The target was an erythroferrone-like protein from Rhipicephalinae.

Target sequence: MFRAPLSGLYLFFATAFATRPTSARALRKQLETSANDASLLVCVNARCQKNLSLRTTSEFSDGEYTMSLAVNGPLMLRAGQVVSLWFHNRTPYQITIHEGSQFSGFLVGL

Starting minibinder sequence: DSKTENSYTLKSPYKYDGMDVVLTVNKESKNKYYVGIYLEDKDGKRELLENMLVLTPKDVDLDIDDVIEYAEEVFDEVVEELN

Structure prediction before any mutation:
């Protein structure tokens, strides 16, 4: 669990590994204008706006069926705030998350 | 448009290619939500556009209303991109 026991600056680390099917189960070929990326986010009280979250984004390269995402950085938290991990799939594929549960954080200063 | 303790569904007032654009939010466990954004045809068949998996570490219970709030922001962006 990450609920901040004290107000202050915290450092967070999160990783996720994602795979897509090797056969094309893409939503629609006609939606080529859709985003083709996925993001890993660390959000405060489910607020994932850019000033309230850590985010990293990656895309599948042509011919690749896996991607890895790692996000780390500081968040200012007040005592009692909760941190959650979000994986946002904007690719046209059904994605499986294999190791997205690795998540840590610690207080570095007030 | 429907909501329970563990689920939420919203349809856009705008269609894309004759299909509904639909948001779902489902609490799958105390630590896990699944958010889906779909195109739904007249027969109710859904095609996935985007999804989000939301996890909390350990036994933290995240309120579905907080998940819905951000999910709706993402949904509005998707609908806008589809025109």
């Amino acid at each position: 669990m990450f609920r901040a026991p004290l107000s202050g600056l915290y450092l967070f680390f999160a990783t996720a590994f994602a795979t897509r099917p090797t056969s094309a189960r893409a939503l629609r070929k006609q939606l080529e204008t859709s985003a083709n990326d996925a993001s890993l986010l660390v959000c405060v009280n489910a607020r994932c706006q850019k000033n309230l979250s850590l985010r990293t984004t990656s895309e599948f390269s042509d011919g690749e069926y896996t991607m890895s995402l790692a996000v780390n950085g500081p968040l200012m938290l007040r005592a009692g705030q909760v941190v959650s991990l979000w994986f946002h799939n904007r690719t046209p594929y059904q994605i499986t998350i294999h190791e997205g549960s690795q998540f840590s954080g610690f207080l570095v200063g007030l | 448009d429907s909501k329970t303790e563990n689920s939420y569904t919203l349809k856009s007032p705008y269609k894309y290619d004759g299909m509904d654009v639909v948001l779902t939010v489902n609490k799958e466990s105390k630590n896990k939500y699944y958010v889906g954004i779909y195109l739904e045809d007249k027969d109710g068949k859904r095609e996935l556009l985007e999804n989000m998996l939301v996890l909390t570490p350990k036994d933290v219970d995240l309120d579905i209303d907080d998940v819905i709030e951000y999910a709706e922001e993402v949904f509005d962006e998707v609908v806008e991109e589809l025109n």

All structures and outcomes below were computed rather than measured, so every statement about binding is a prediction drawn from a modeled interface.

## Step 1: position 48

Glutamine in place of the binder's Leu48 gave a predicted gain and was carried forward. The position lay on the binder's fifth strand, which paired with a strand of the target. Leucine had rested against target Leu27, whereas glutamine hydrogen-bonded to target Gln94. An amide probably suited a site with polar partners within reach.

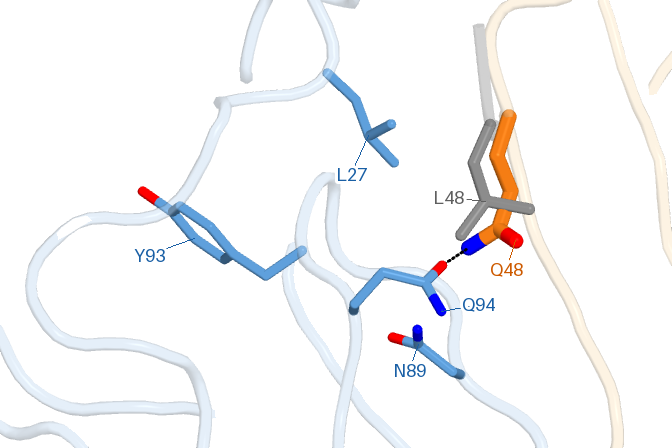
Glutamine in place of Leu48 near target Leu27, Asn89, Tyr93 and Gln94, with the old side chain gray, the new one orange and target residues blue. The close-ups each come from a single predicted structure, whose polar contacts are dashed; the text goes by what most predictions agree on, which may be fewer bonds.

## Step 2: positions 51 and 70

Serine in place of Asn51, with glutamate in place of Tyr70, produced no predicted change, and the parent sequence stood. On the pairing strand, serine kept the hydrogen bonds to target Asn89, including the backbone pairing, but packed less against it. In the binder's helix, glutamate lay against target Cys48 and Trp86 as tyrosine had. Binder Glu73 lost its hydrogen bond to target Gln49.

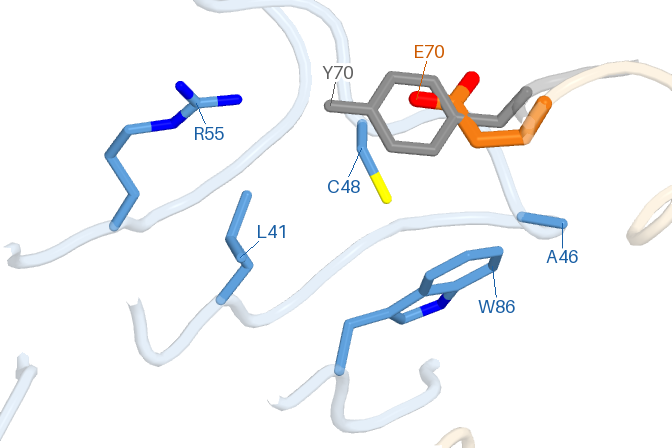
Glutamate in place of Tyr70, near target Cys48, Arg55 and Trp86.

## Step 3: positions 50 and 53

Lysine in place of Glu50 and isoleucine in place of Leu53 brought a large predicted loss, and both were discarded. In the parent sequence, Glu50 hydrogen-bonded to target His88 and lay against Arg90, while Leu53 paired with the backbone of target Phe87. The variant could not be docked with confidence, so its contacts were unknown. A positive charge beside Arg90 was a plausible cause, although neither replacement was tested alone.

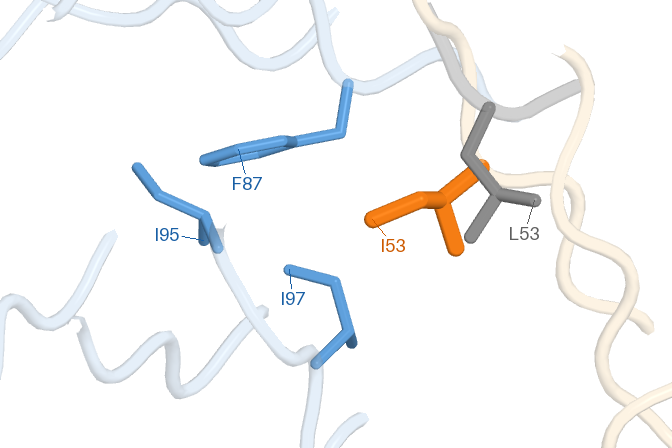
Isoleucine in place of Leu53, near target Phe87, Ile95 and Ile97.

## Step 4: position 19

Lysine in place of Met19 left predicted binding about level and was not retained. Neither side chain made lasting contact with the target from this binder loop, which probably explained the tolerance for an added charge.

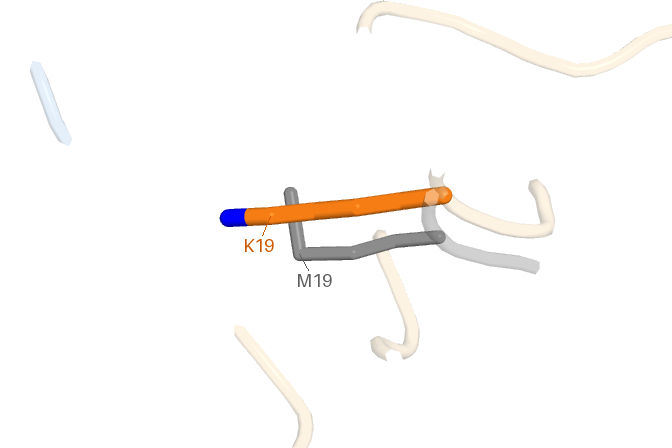
Lysine in place of Met19, with no target residue close enough to be drawn.

## Step 5: positions 1 and 70

A predicted gain followed serine in place of Asp1 and glutamate in place of Tyr70, and the pair entered the parent sequence. Position 1 had no stable target contact before or after, and Glu70 preserved the packing against target Cys48 and Trp86. Elsewhere, binder Tyr16 settled against target Leu31, and the backbone of binder Leu49 hydrogen-bonded to target Arg28. Glutamate may have complemented the nearby target Arg47 and Arg55, but it had brought no gain alongside Ser51 in step 2, so it could not be credited alone.

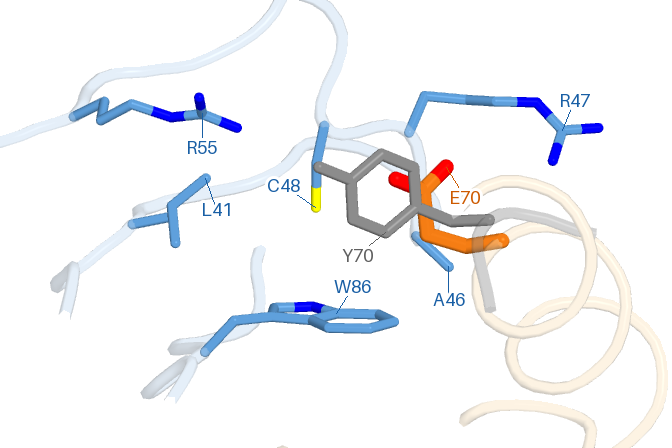
Glutamate in place of Tyr70, near target Arg47, Cys48, Arg55 and Trp86.

## Step 6: positions 66 and 82

Asparagine in place of Asp66 and glutamine in place of Leu82, both in the binder's helix, led to a predicted loss and were dropped. Asparagine only grazed target Asn45 and Ala46, as aspartate had, while glutamine gave up leucine's faint contact with target Leu31. Binder Tyr16 and Leu49 lost the contacts gained in step 5, although binder Gln48 and Val60 made others. The removed negative charge or the looser hold around Leu31 could have been responsible.

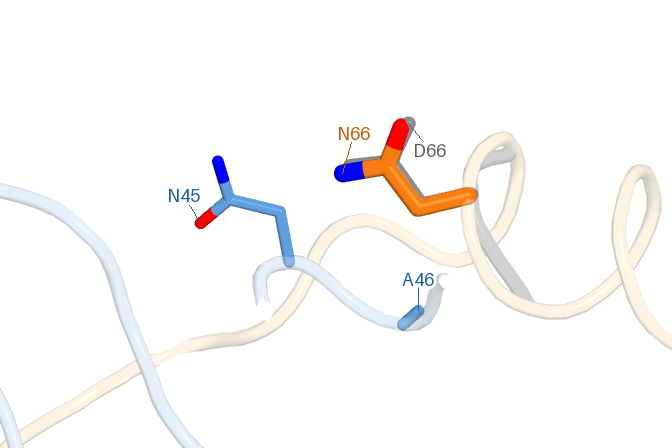
Asparagine in place of Asp66, near target Asn45 and Ala46.

## Step 7: positions 17 and 55

With alanine in place of Asp17 and tyrosine in place of Leu55, the prediction was essentially unchanged, and neither was kept. Binder position 17 remained in a loop without firm target contact. Tyrosine maintained the backbone pairing with target Leu85, and binder Thr56 came to rest on target Ser84. Because the pairing used main-chain atoms, it could apparently accommodate a larger side chain.

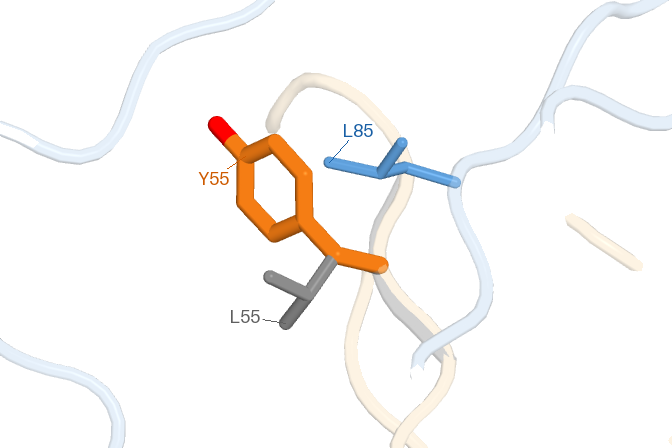
Tyrosine in place of Leu55, beside target Leu85.

## Step 8: position 70

Phenylalanine in place of Glu70 caused a predicted loss, so glutamate stayed. The ring lay against the same target residues, Cys48 and Trp86, and binder Val67 and Val74 added packing with target Trp86 and His88, respectively. The contacts therefore did not explain the result. One inference was that a negative charge suited the neighborhood of target Arg47 better than a purely nonpolar ring.

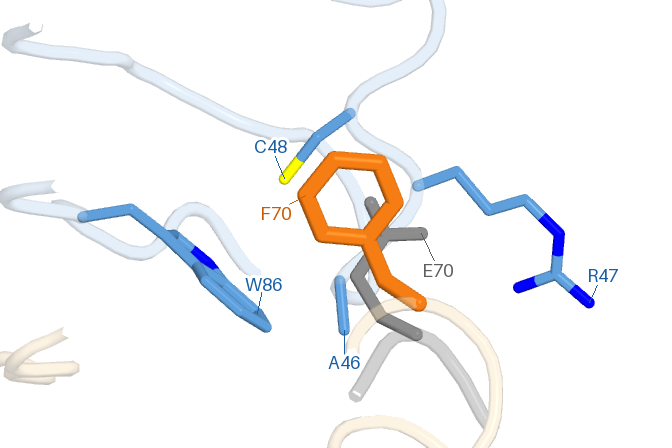
Phenylalanine in place of Glu70, near target Ala46, Arg47, Cys48 and Trp86.

## Step 9: positions 53 and 57

Glycine in place of Leu53, combined with valine in place of Pro57, registered a predicted loss and was set aside. Glycine kept the backbone pairing with target Phe87 but had no side chain to cover Ile97. In the following binder loop, valine met target Met1 where proline had met Phe2, and binder Ser-compatible position 51, still asparagine, lost a hydrogen bond to target Asn89. Glycine's flexibility may have weakened the strand, though its effect was not separated from valine's.

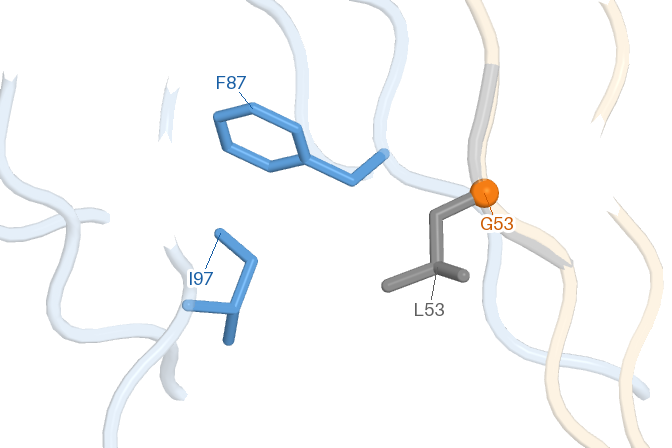
Glycine in place of Leu53, near target Phe87 and Ile97.

## Step 10: positions 48, 50, 53 and 66

Glutamate in place of Gln48, alanine in place of Glu50, lysine in place of Leu53 and glutamate in place of Asp66 together produced a large predicted loss. None was carried forward. Gln48 had lain against target Leu27 in this parent sequence, whereas Glu48 merely brushed target Arg28. Ala50 still touched target Arg90 but could not hydrogen-bond to His88. Lys53 traded packing with target Ile97 for a hydrogen bond to the Ile95 backbone, and Glu66 remained peripheral. Binder Asn51 and Leu62 also lost contacts. As in step 3, removal of Glu50 accompanied a large loss, which implicated it without proving the case.

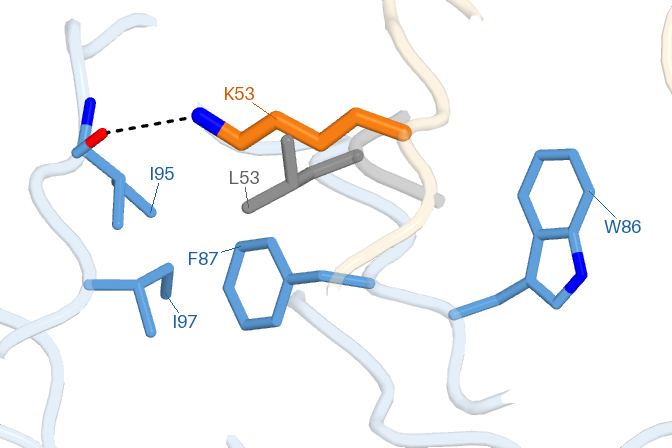
Lysine in place of Leu53, near target Phe87, Ile95 and Ile97.

## Step 11: position 53

Arginine in place of Leu53 was predicted to be neutral, and leucine was retained. Like lysine, arginine kept the pairing with target Phe87 and exchanged Ile97 packing for a hydrogen bond to the Ile95 backbone. Binder Asn51 again lost a hydrogen bond to target Asn89. These shared changes were thus tolerable, suggesting that the loss in step 10 arose mainly from the other replacements.

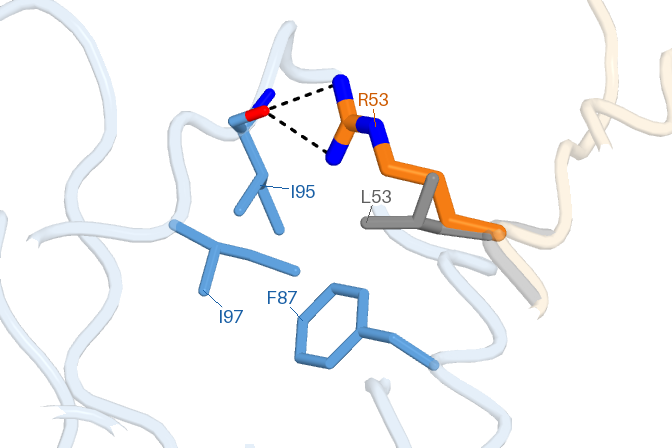
Arginine in place of Leu53, near target Phe87, Ile95 and Ile97.

## Step 12: position 57

No predicted change came of alanine in place of Pro57, and the parent sequence remained as it was. The loop residue shifted from target Phe2 to Met1, and binder Thr56 gained contact with target Ser84, while binder Tyr16 and Leu49 released target Leu31 and Arg28. The proline ring appeared dispensable.

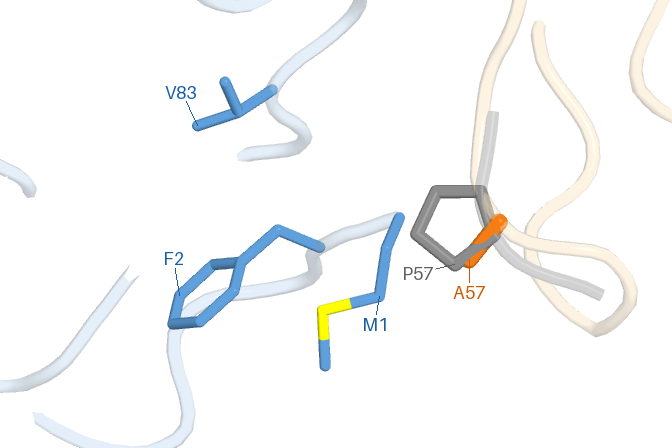
Alanine in place of Pro57, near target Met1, Phe2 and Val83.

## Step 13: positions 55, 56, 62 and 82

Phenylalanine in place of Leu55, isoleucine in place of Thr56, threonine in place of Leu62 and valine in place of Leu82 made no appreciable predicted difference and were not adopted. Phe55 added side-chain packing to its backbone pairing with target Leu85, and Ile56 lightly touched target Met1 and Ser84. Thr62 lost leucine's contact with target Ala46, and Val82 no longer reached target Leu31. The added and removed contacts may have offset one another.

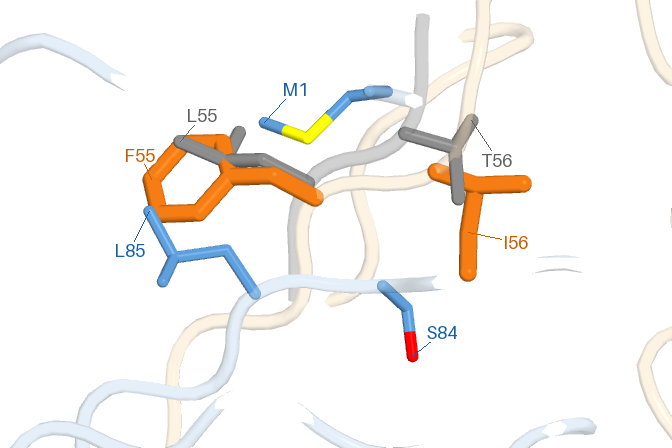
Phenylalanine in place of Leu55 and isoleucine in place of Thr56, near target Met1, Ser84 and Leu85.

## Step 14: position 67

Glutamate in place of Val67 was enough for a large predicted loss and was rejected. Both side chains made only slight contact with target Ala46 and Trp86 from the binder's helix. Binder Leu62 lost its packing with Ala46, while binder Pro57 gained contact with target Val82. These shifts were small for such an outcome. More likely, a charge was costly in this nonpolar setting or disturbed the seating of the helix.

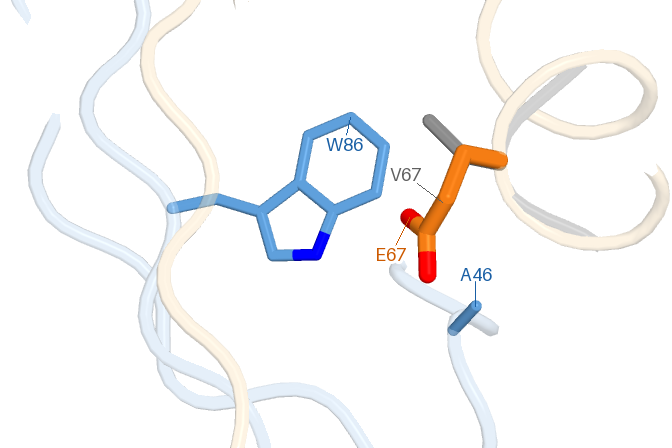
Glutamate in place of Val67, near target Ala46 and Trp86.

## Step 15: positions 33, 51, 52 and 57

Isoleucine in place of Tyr33, serine in place of Asn51, isoleucine in place of Met52 and alanine in place of Pro57 yielded a predicted gain, and all were carried forward. Position 33, on the binder's fourth strand, made no persistent target contact. Ser51 kept the hydrogen bonds to target Asn89, Ile52 the packing with target Trp86 and His88, and Ala57 the contact with target Phe2.

At either end of the pairing strand, binder Gln48 and Thr56 gained hydrogen bonds to the backbones of target Tyr93 and Val83, respectively, and Thr56 also lay against Ser84. Contacts from binder Tyr16, Leu49 and Leu62 were lost. Ser51 and Ala57 had featured in neutral steps, so the strand-favoring isoleucines may have contributed, but neither was isolated.

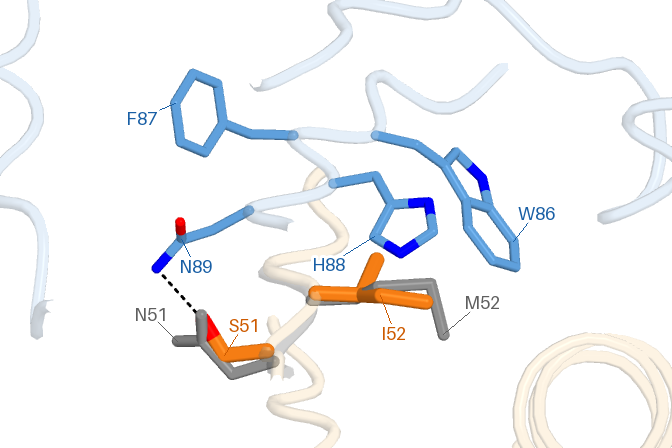
Serine in place of Asn51 and isoleucine in place of Met52, along target Trp86, Phe87, His88 and Asn89.

## Step 16: positions 60 and 67

A large predicted loss accompanied tryptophan in place of Val60 and leucine in place of Val67, and both valines stayed. In the binder loop, Val60 had rested on target Val82, whereas tryptophan lay against Met1. Leu67 still contacted target Trp86. Binder Thr56 and Ala57 also shifted to Met1, giving up the hydrogen bond to target Val83 and the packing with Ser84 and Phe2. The bulky ring probably displaced the loop, although crowding by leucine could not be excluded.

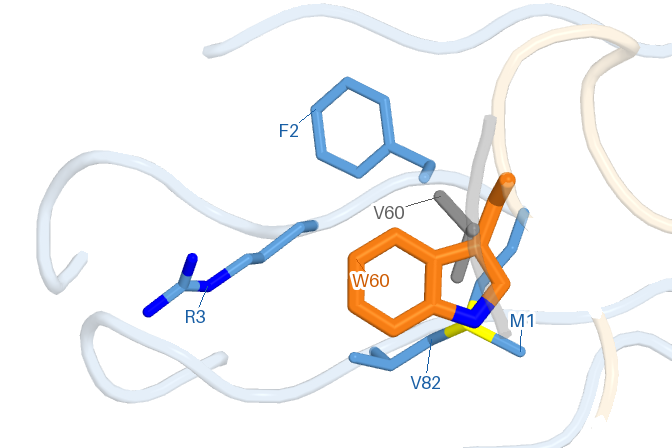
Tryptophan in place of Val60, near target Met1, Phe2, Arg3 and Val82.

## Step 17: positions 54 and 59

Threonine in place of Val54 and leucine in place of Asp59 resulted in a large predicted loss and were discarded. On the pairing strand, threonine lay against target Trp86 as valine had, and in the loop, leucine lost only aspartate's glancing contact with target Met1. The contacts offered little explanation. Exchanging a methyl group for a hydroxyl may have buried a polar group against the indole ring, but the loop replacement could also have mattered.

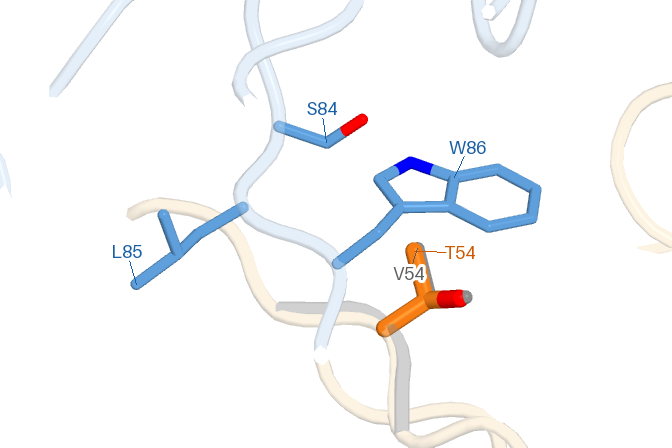
Threonine in place of Val54, near target Ser84, Leu85 and Trp86.

## Step 18: positions 49 and 70

Tryptophan in place of Leu49, with arginine in place of Glu70, gave a predicted loss, leaving the parent sequence intact. On the pairing strand, tryptophan kept leucine's contact with target Leu31 and also reached Arg28. Arg70 still met target Trp86 but lost Cys48, and binder Glu50 added packing with target His88. Charge reversal near the target's arginines was a possible cause, consistent with step 8, though tryptophan's share was unknown.

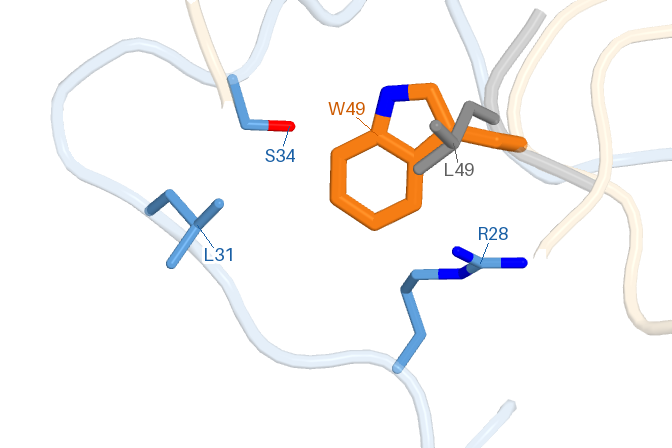
Tryptophan in place of Leu49, near target Arg28, Leu31 and Ser34.

## The resulting design

The best design came from step 15 and combined Ser1, Ile33, Gln48, Ser51, Ile52, Ala57 and Glu70. It showed a large predicted gain over the start, with a confidently modeled interface.

Final sequence: SSKTENSYTLKSPYKYDGMDVVLTVNKESKNKIYVGIYLEDKDGKREQLESILVLTAKDVDLDIDDVIEEAEEVFDEVVEELN

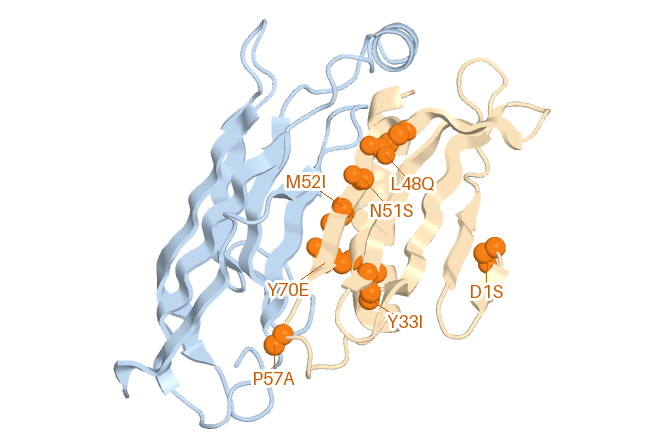
The whole final complex, with the target pale blue, the binder pale orange and side chains that differ from the start as orange spheres.

## What the predictions favored

The predictions favored a binder strand whose positions 51, 53 and 55 paired with the backbones of target Asn89, Phe87 and Leu85. Side chains there had some latitude: asparagine or serine at 51, leucine or arginine at 53, and leucine or an aromatic residue at 55. Target Trp86 was best served by compact nonpolar neighbors, namely binder Ile52, Val54 and Val67. Glutamate was favored at binder position 50, beside target His88 and Arg90, and at 70, against target Cys48 and Trp86. At the strand's ends, binder Gln48 and Thr56 supplied hydrogen bonds, while Leu49, Ala57 and Val60 covered target Leu31, Phe2 and Val82.

The clearest replacements to avoid, each tested alone, were glutamate in place of Val67 and phenylalanine in place of Glu70. Combined replacements also argued, less directly, against removing Glu50, placing glycine at 53, making 54 polar, enlarging 60 or putting a positive charge at 70. Extra contacts alone did not ensure a predicted gain.